# Fitting a minibinder to a ThiS family protein

The surface this binder covers is a patch of exposed beta sheet, largely hydrophobic in the middle, with charged residues around the rim and the C-terminal tail along one side. It belongs to a ThiS family protein from unclassified Candidatus Bathyarchaeota.

Target sequence: MTAYVKVLLHAAFREIAGEREILEEVGSGSTLKDILGRLGKRYGKDFNEIIDSETGEISSEVLVMVNGKSVRRTDIELRDKDTLMITVPVGGG

Starting minibinder, 91 residues: SEEQIKELIEPVEIFANFTAEKLGLSETFKQILLKYIEKGAKEEDPEKAYDKYFKEFLKDLEKNGLDPNSKLYQKVFKNHYDFMIDMYNAQ

Here is the predicted structure of the unmutated complex.
């Protein structure tokens, strides 16, 4: 059995990835940091700026939600059927 | 359902607060924005109701002394309505 989280991409992230939503596999102990790191390697660009390199927390310029709740910490465990949303104040365009 | 609407609107309100803080948007603008996003969320088909509530949003902006032709205000509305749609479809 394989566990997945749904990632909803909005604004610049949607434009970069070319997808409005994607499914990401998660294993035992997978964290938000792990998933965001994977997206950064896959897409580059703005995805590498989601985590503030100095604090290790979500950048103040990016809104990340897990199951509809805003999060700042990246060590949150992600589980099967969790929904992750990533956005910024205004989209590309 | 009302519970589903609440779960939909809470994230949108968080996003609106975040956006207003970053872009320096007024409380008046934010309340008008949220009013019409919530109305759209209560529709049976929110995606088809976009044009209706966009037009009402613009009229309400004008009534409150805000520029309905502002490209920023229009883009913020579209951004938040699209965000609501994404959350709606993810349920």
């Amino acid at each position: 059995m394989t566990a997945y989280v749904k990632v909803l991409l909005h604004a610049a992230f949607r434009e970069i990835a070319g997808e409005r939503e994607i499914l990401e596999e998660v294993g035992s102990g997978s964290t938000l940091k792990d998933i965001l790191g994977r997206l950064g390697k896959r897409y580059g660009k703005d995805f590498n700026e989601i985590i503030d390199s100095e604090t290790g927390e979500i950048s103040s310029e990016v809104l990340v939600m897990v199951n509809g709740k805003s999060v700042r910490r990246t060590d949150i465990e992600l589980r099967d059927k969790d929904t992750l949303m990533i956005t910024v104040p205004v989209g590309g365009g | 359902s009302e519970e589903q609407i609440k779960e939909l609107i809470e994230p949108v309100e968080i996003f609106a607060n975040f956006t207003a803080e970053k872009l320096g948007l007024s409380e008046t603008f934010k309340q008008i924005l949220l009013k019409y996003i919530e109305k759209g969320a209560k529709e049976e088909d929110p995606e088809k109701a976009y044009d209706k509530y966009f037009k009402e949003f613009l009229k309400d902006l004008e009534k409150n002394g805000l520029d309905p032709n502002s490209k920023l205000y229009q883009k913020v509305f579209k951004n938040h309505y699209d965000f609501m749609i994404d959350m709606y479809n993810a349920q």

The binder's first helix lies across the target's Leu63, Met65, Thr87 and Pro89, while its fourth meets His10, Met85 and Val90. All structures and binding outcomes here are computed, not measured. Each trial mutates the binder and is compared with the running best.

## 1. Phe15 to Trp

Phe15, in helix 1, rests on the target's Leu63 and Thr87. How does Trp alter the interaction?

Prediction: It leaves the modelled interaction about as strong.

Trp adds contacts with His10 and Met85 and a hydrogen bond to Val88's backbone. Losses elsewhere, including binder Met87's contact with Met85, may offset these. Phe stays.

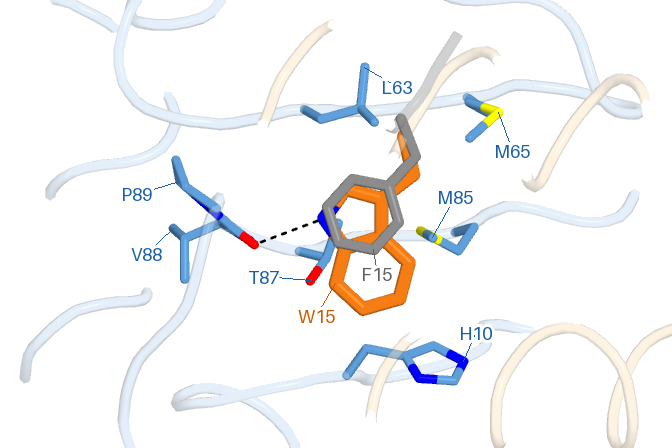
Phe15 to Trp, old side chain gray and new orange, with target residues including His10, Leu63 and Val88 in blue. The close-ups each come from a single predicted structure, whose polar contacts are dashed; some don't hold up in repeat predictions, and the text doesn't count them.

## 2. Asp51 to Glu

Asp51, in helix 3, has no lasting target contact. What is the expected effect of Glu?

Prediction: Essentially no effect is expected.

Glu keeps the charge and likewise stays off the target. Asp remains.

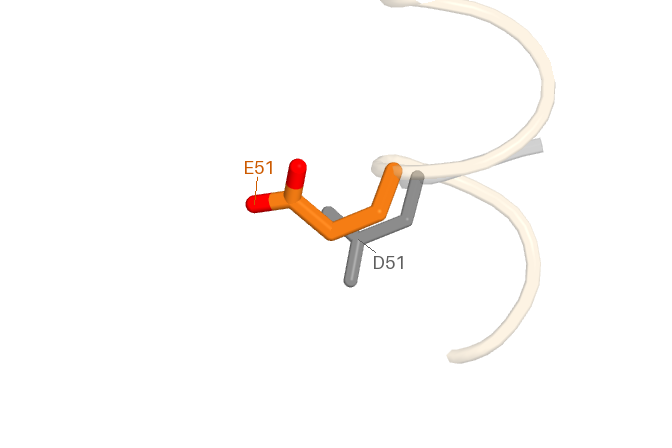
Asp51 to Glu, with no target residue close enough to draw.

## 3. Phe15 to Tyr

Would replacing Phe15, over the target's Leu63 and Thr87, with Tyr tighten or loosen the grip?

Prediction: Tighten it, as modelled.

Tyr keeps both contacts, reaches His10, and hydrogen bonds to Thr87 and Val88's backbone. Binder Asn79 also gains a hydrogen bond to His10. The hydroxyl probably satisfies polar groups without Trp's bulk. Tyr15 joins the running best.

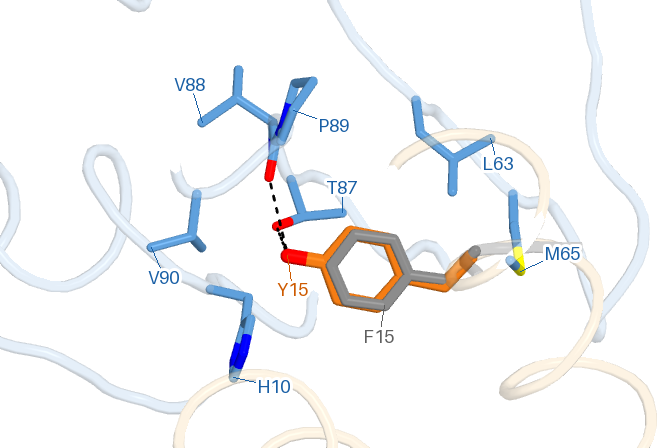
Phe15 to Tyr beside target His10, Leu63, Thr87 and Val88.

## 4. Thr19 to Lys and Leu72 to Tyr

Thr19 (helix 1) grazes the target's Pro89, and Leu72 (helix 4) brushes Val90. How do Lys and Tyr, respectively, alter the interaction?

Prediction: The computed interaction is greatly diminished.

Lys19 meets Pro89 and hydrogen bonds to Gly93's backbone, while Tyr72 finds no steady partner. Target His10 loses its Tyr15 contact and a hydrogen bond from Asn79, which may explain the drop. Neither mutation can be blamed alone, and both are discarded.

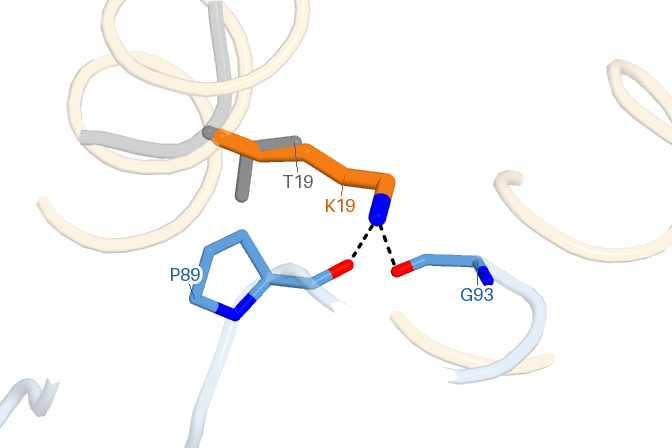
Thr19 to Lys beside target Pro89 and Gly93.

## 5. Asn79 to Tyr and Phe83 to Asn

In helix 4, Asn79 hydrogen bonds to the target's His10 and touches Val90, while Phe83 covers His10, Met65 and Met85. What should we expect from Tyr79 with Asn83?

Prediction: The pair is expected to diminish binding.

Tyr79 touches Ala11 and Val90 but gives up the His10 bonds. Asn83 bonds to His10 but leaves both methionines. Either loss could matter, and neither mutation is kept.

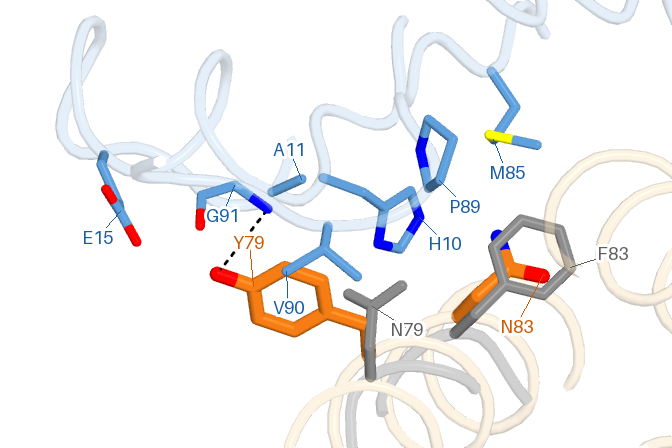
Asn79 to Tyr and Phe83 to Asn near target His10, Ala11, Met85 and Val90.

## 6. Glu47 to Met and Phe83 to Trp

Glu47 (helix 3) is off the interface, while Phe83 lies against the target's His10, Met65 and Met85. Would Met47 with Trp83 tighten or loosen the grip?

Prediction: Loosen it, as computed.

Met47 stays off the target. Trp83 keeps Phe's partners and adds Thr87, but binder Asn79 loses a hydrogen bond to His10. The larger ring may disturb its neighbours, though its effect isn't isolated. Both mutations are dropped.

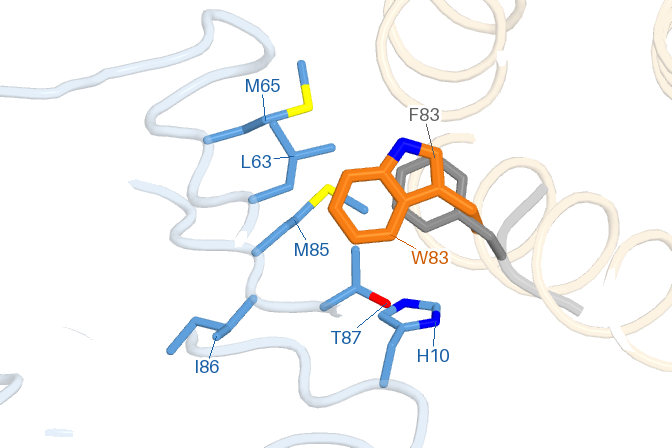
Phe83 to Trp among target His10, Met65, Met85 and Thr87.

## 7. Leu72 to Met and Phe83 to Asp

Leu72 skims the target's Val90, and Phe83 sits on His10 and the two methionines. How do Met72 and Asp83 alter the interaction?

Prediction: The modelled interaction is sharply diminished.

The binder docks differently, and Met72 holds no contact. Asp83 touches His10, hydrogen bonds to Ala11's backbone and forms a salt bridge with Arg14, abandoning the methionines. A charge probably suits that greasy patch poorly, although Met72 may contribute. The running best stands.

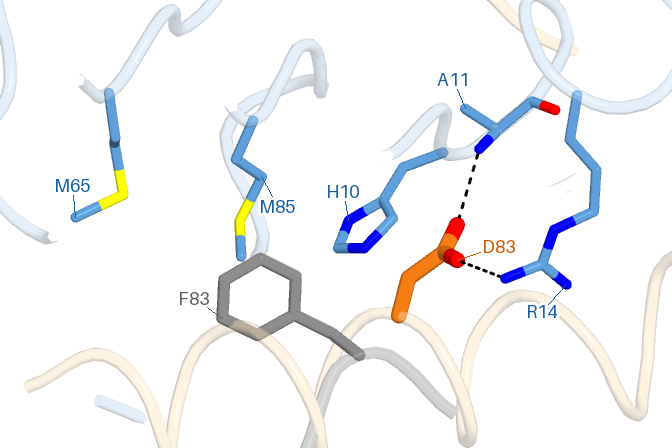
Phe83 to Asp with target His10, Ala11, Arg14, Met65 and Met85.

## 8. His80 to Asn

His80, in helix 4, has no regular partner on the target. What is the expected effect of Asn?

Prediction: It is expected to enhance binding.

Asn80 has no partner either, but nearby Phe83 gains a contact with target Thr87 and a hydrogen bond from its own backbone to His10. Tyr15 loses its hydrogen bond to Thr87. The smaller residue may let helix 4 settle better. Asn80 is carried forward.

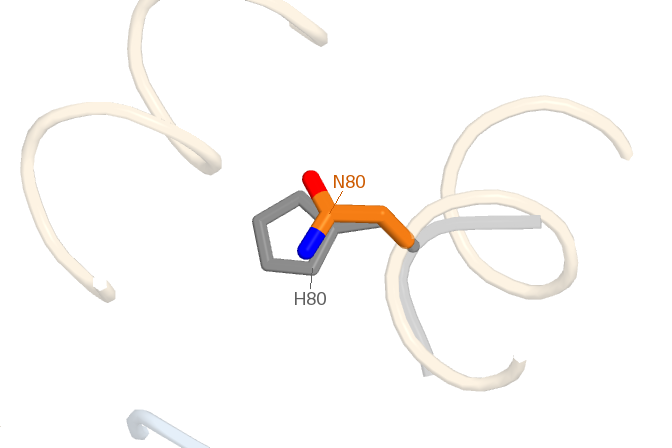
His80 to Asn, with no target residue in drawing range.

## 9. Phe18 to Met

Phe18, in helix 1, spans the target's Glu61, Val62, Leu63, Val88 and Pro89. Would Met tighten or loosen the grip?

Prediction: Neither, by the computed result.

Met retains all of these except Val88, suggesting that a flexible hydrophobic chain can stand in for the ring. Phe stays.

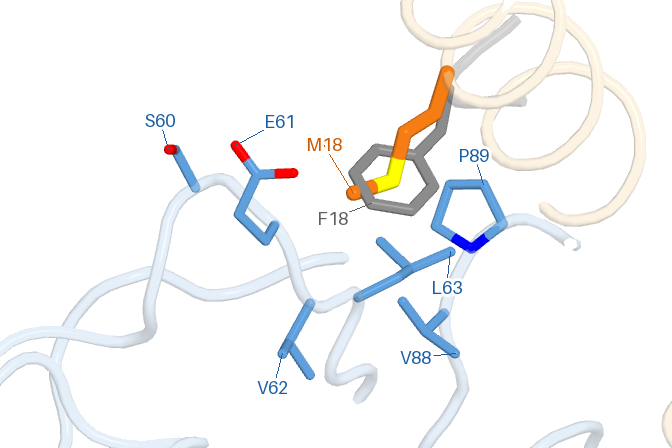
Phe18 to Met against target Glu61, Val62, Leu63 and Pro89.

## 10. Asn79 to His

Asn79 touches the target's Val90, and its backbone hydrogen bonds to His10. How does His at position 79 alter the interaction?

Prediction: The predicted interaction is diminished.

Like Tyr earlier, His79 contacts Ala11 and Val90 but loses the His10 bond. A ring here may push the backbone out of position. Asn is retained.

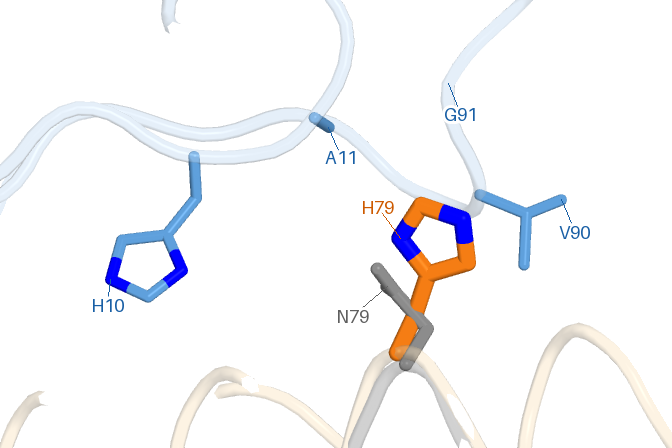
Asn79 to His near target His10, Ala11 and Val90.

## 11. Gly40 to Ala and Glu56 to Lys

Neither Gly40 (helix 2) nor Glu56 (helix 3) engages the target. What should we expect from Ala40 with Lys56?

Prediction: The pair is expected to enhance binding.

Both remain off the interface, so contacts don't explain this. Ala may steady its helix, or Lys may improve the charge balance, but their effects can't be separated. Both enter the running best.

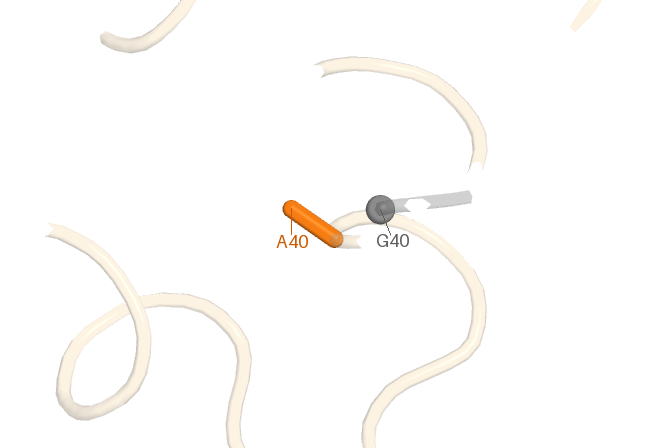
Gly40 to Ala, with no target residue near enough to show.

## 12. Phe83 to Tyr

Phe83 now contacts the target's His10, Met65, Met85 and Thr87. Would Tyr tighten or loosen the grip?

Prediction: Loosen it greatly, as modelled.

Tyr83 loses the Thr87 contact and the backbone hydrogen bond to His10, and binder Tyr15 no longer nestles against His10 or Val88. This site seems to have little room for a hydroxyl. Phe stays.

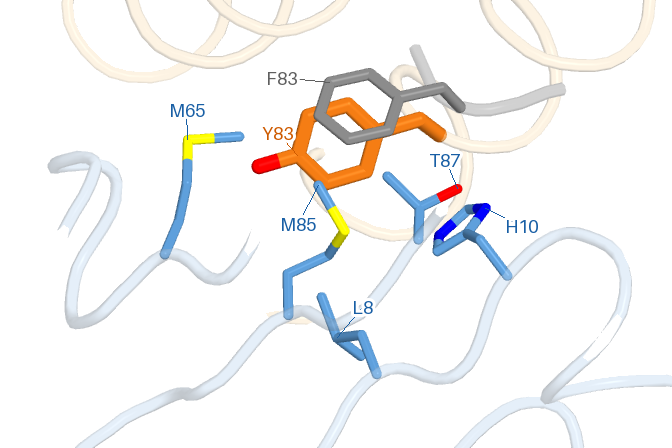
Phe83 to Tyr among target His10, Met65, Met85 and Thr87.

## 13. Asp86 to Leu

Asp86, in helix 4, forms salt bridges with the target's Arg14 and Arg20. How does Leu alter the interaction?

Prediction: The computed strength is essentially unaltered.

Leu instead leans on Leu8, His10 and Met85, apparently an even trade of charge pairing for hydrophobic contact. Asp remains.

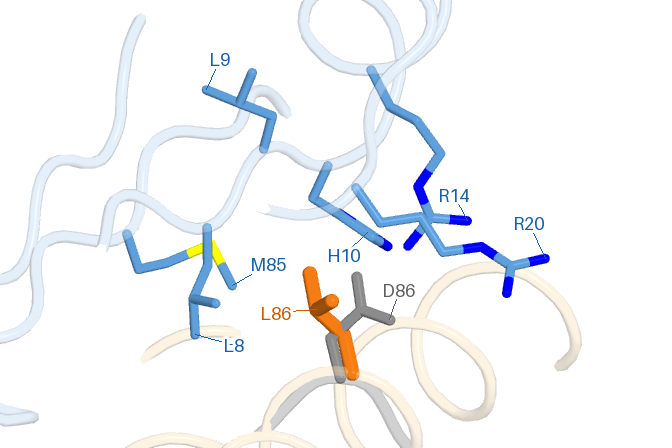
Asp86 to Leu with target Leu8, His10, Arg14, Arg20 and Met85.

## 14. Tyr15 to Met

Tyr15 touches the target's His10, Leu63, Thr87 and Val88, and hydrogen bonds to Val88's backbone. What is the expected effect of Met?

Prediction: It is expected to diminish binding.

Met reaches only Leu63 and Thr87, as Phe did. Binder Asn79 gains hydrogen bonds to the target's tail, but these seem not to compensate. Tyr is kept.

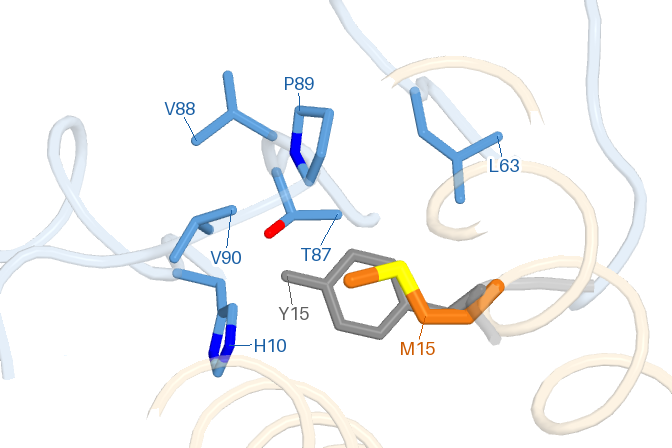
Tyr15 to Met beside target His10, Leu63, Thr87 and Val88.

## 15. Ile85 to Leu

Ile85, in helix 4, makes no persistent target contact. Would Leu tighten or loosen the grip?

Prediction: Neither is expected.

Leu is similarly hydrophobic and makes no lasting contact either. Ile stays.

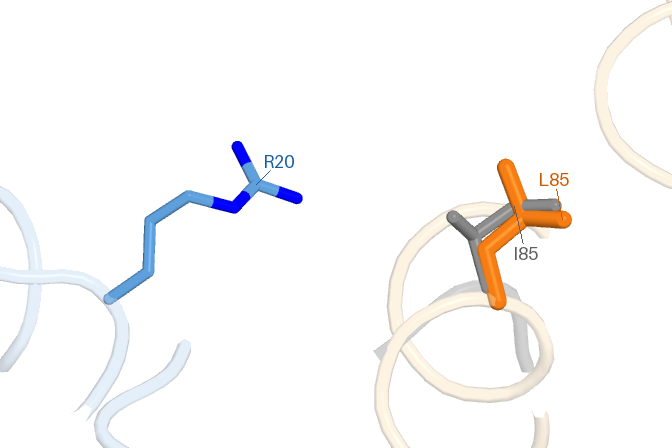
Ile85 to Leu near target Arg20.

## 16. Pro11 to Leu

Pro11, in helix 1, rests against the target's Met65. How does Leu alter the interaction?

Prediction: The modelled interaction is greatly diminished.

Leu touches Met65 and Gly68, but binder Glu10 loses its salt bridge to Lys69, Tyr15 leaves Leu63, and Phe83 leaves Thr87. The longer side chain may wedge the surfaces apart. Pro remains.

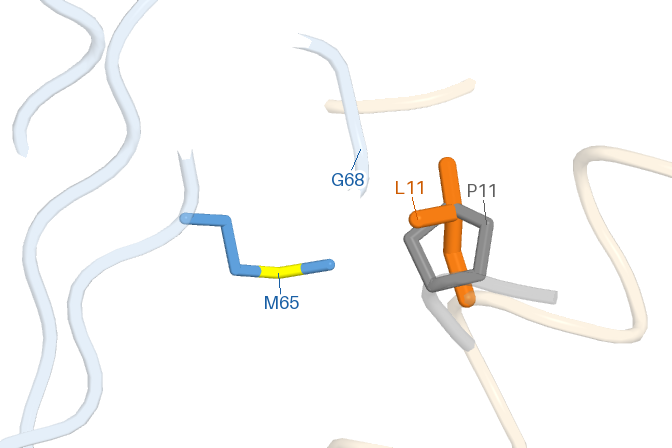
Pro11 to Leu against target Met65 and Gly68.

## What this target wants

The overall best design carries Phe15 to Tyr, Gly40 to Ala, Glu56 to Lys and His80 to Asn. It is predicted to bind far better than the start, with a confidently modelled interface.

Final sequence: SEEQIKELIEPVEIYANFTAEKLGLSETFKQILLKYIEKAAKEEDPEKAYDKYFKKFLKDLEKNGLDPNSKLYQKVFKNNYDFMIDMYNAQ

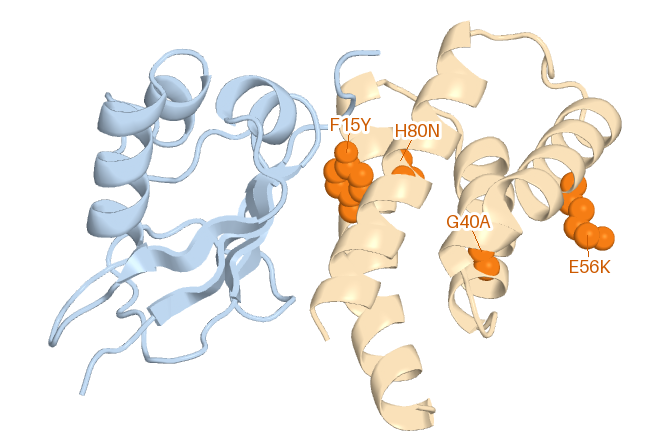
The final complex, target pale blue and binder pale orange, with mutated side chains as orange spheres.

The predictions favor two aromatic anchors on the binder: Tyr15, which covers the sheet and hydrogen bonds to target Val88's backbone, and Phe83, over target His10, Met65 and Met85. Around them, they favor compact Pro at 11, hydrophobic Phe or Met at 18, and small, polar Asn at 79. At the rim, binder Glu10, Lys22 and Asp86 pair with opposite charges, though Leu does about as well at 86. Away from the target, they favor Asn80 and the Ala40 and Lys56 pair.

They argue against Leu at 11, Met at 15, rings at 79 and replacing Phe83, although only His at 79 and Tyr at 83 were tested alone at those two sites. Added contacts often fail to improve predicted binding when they come at the cost of existing ones, especially around the target's His10.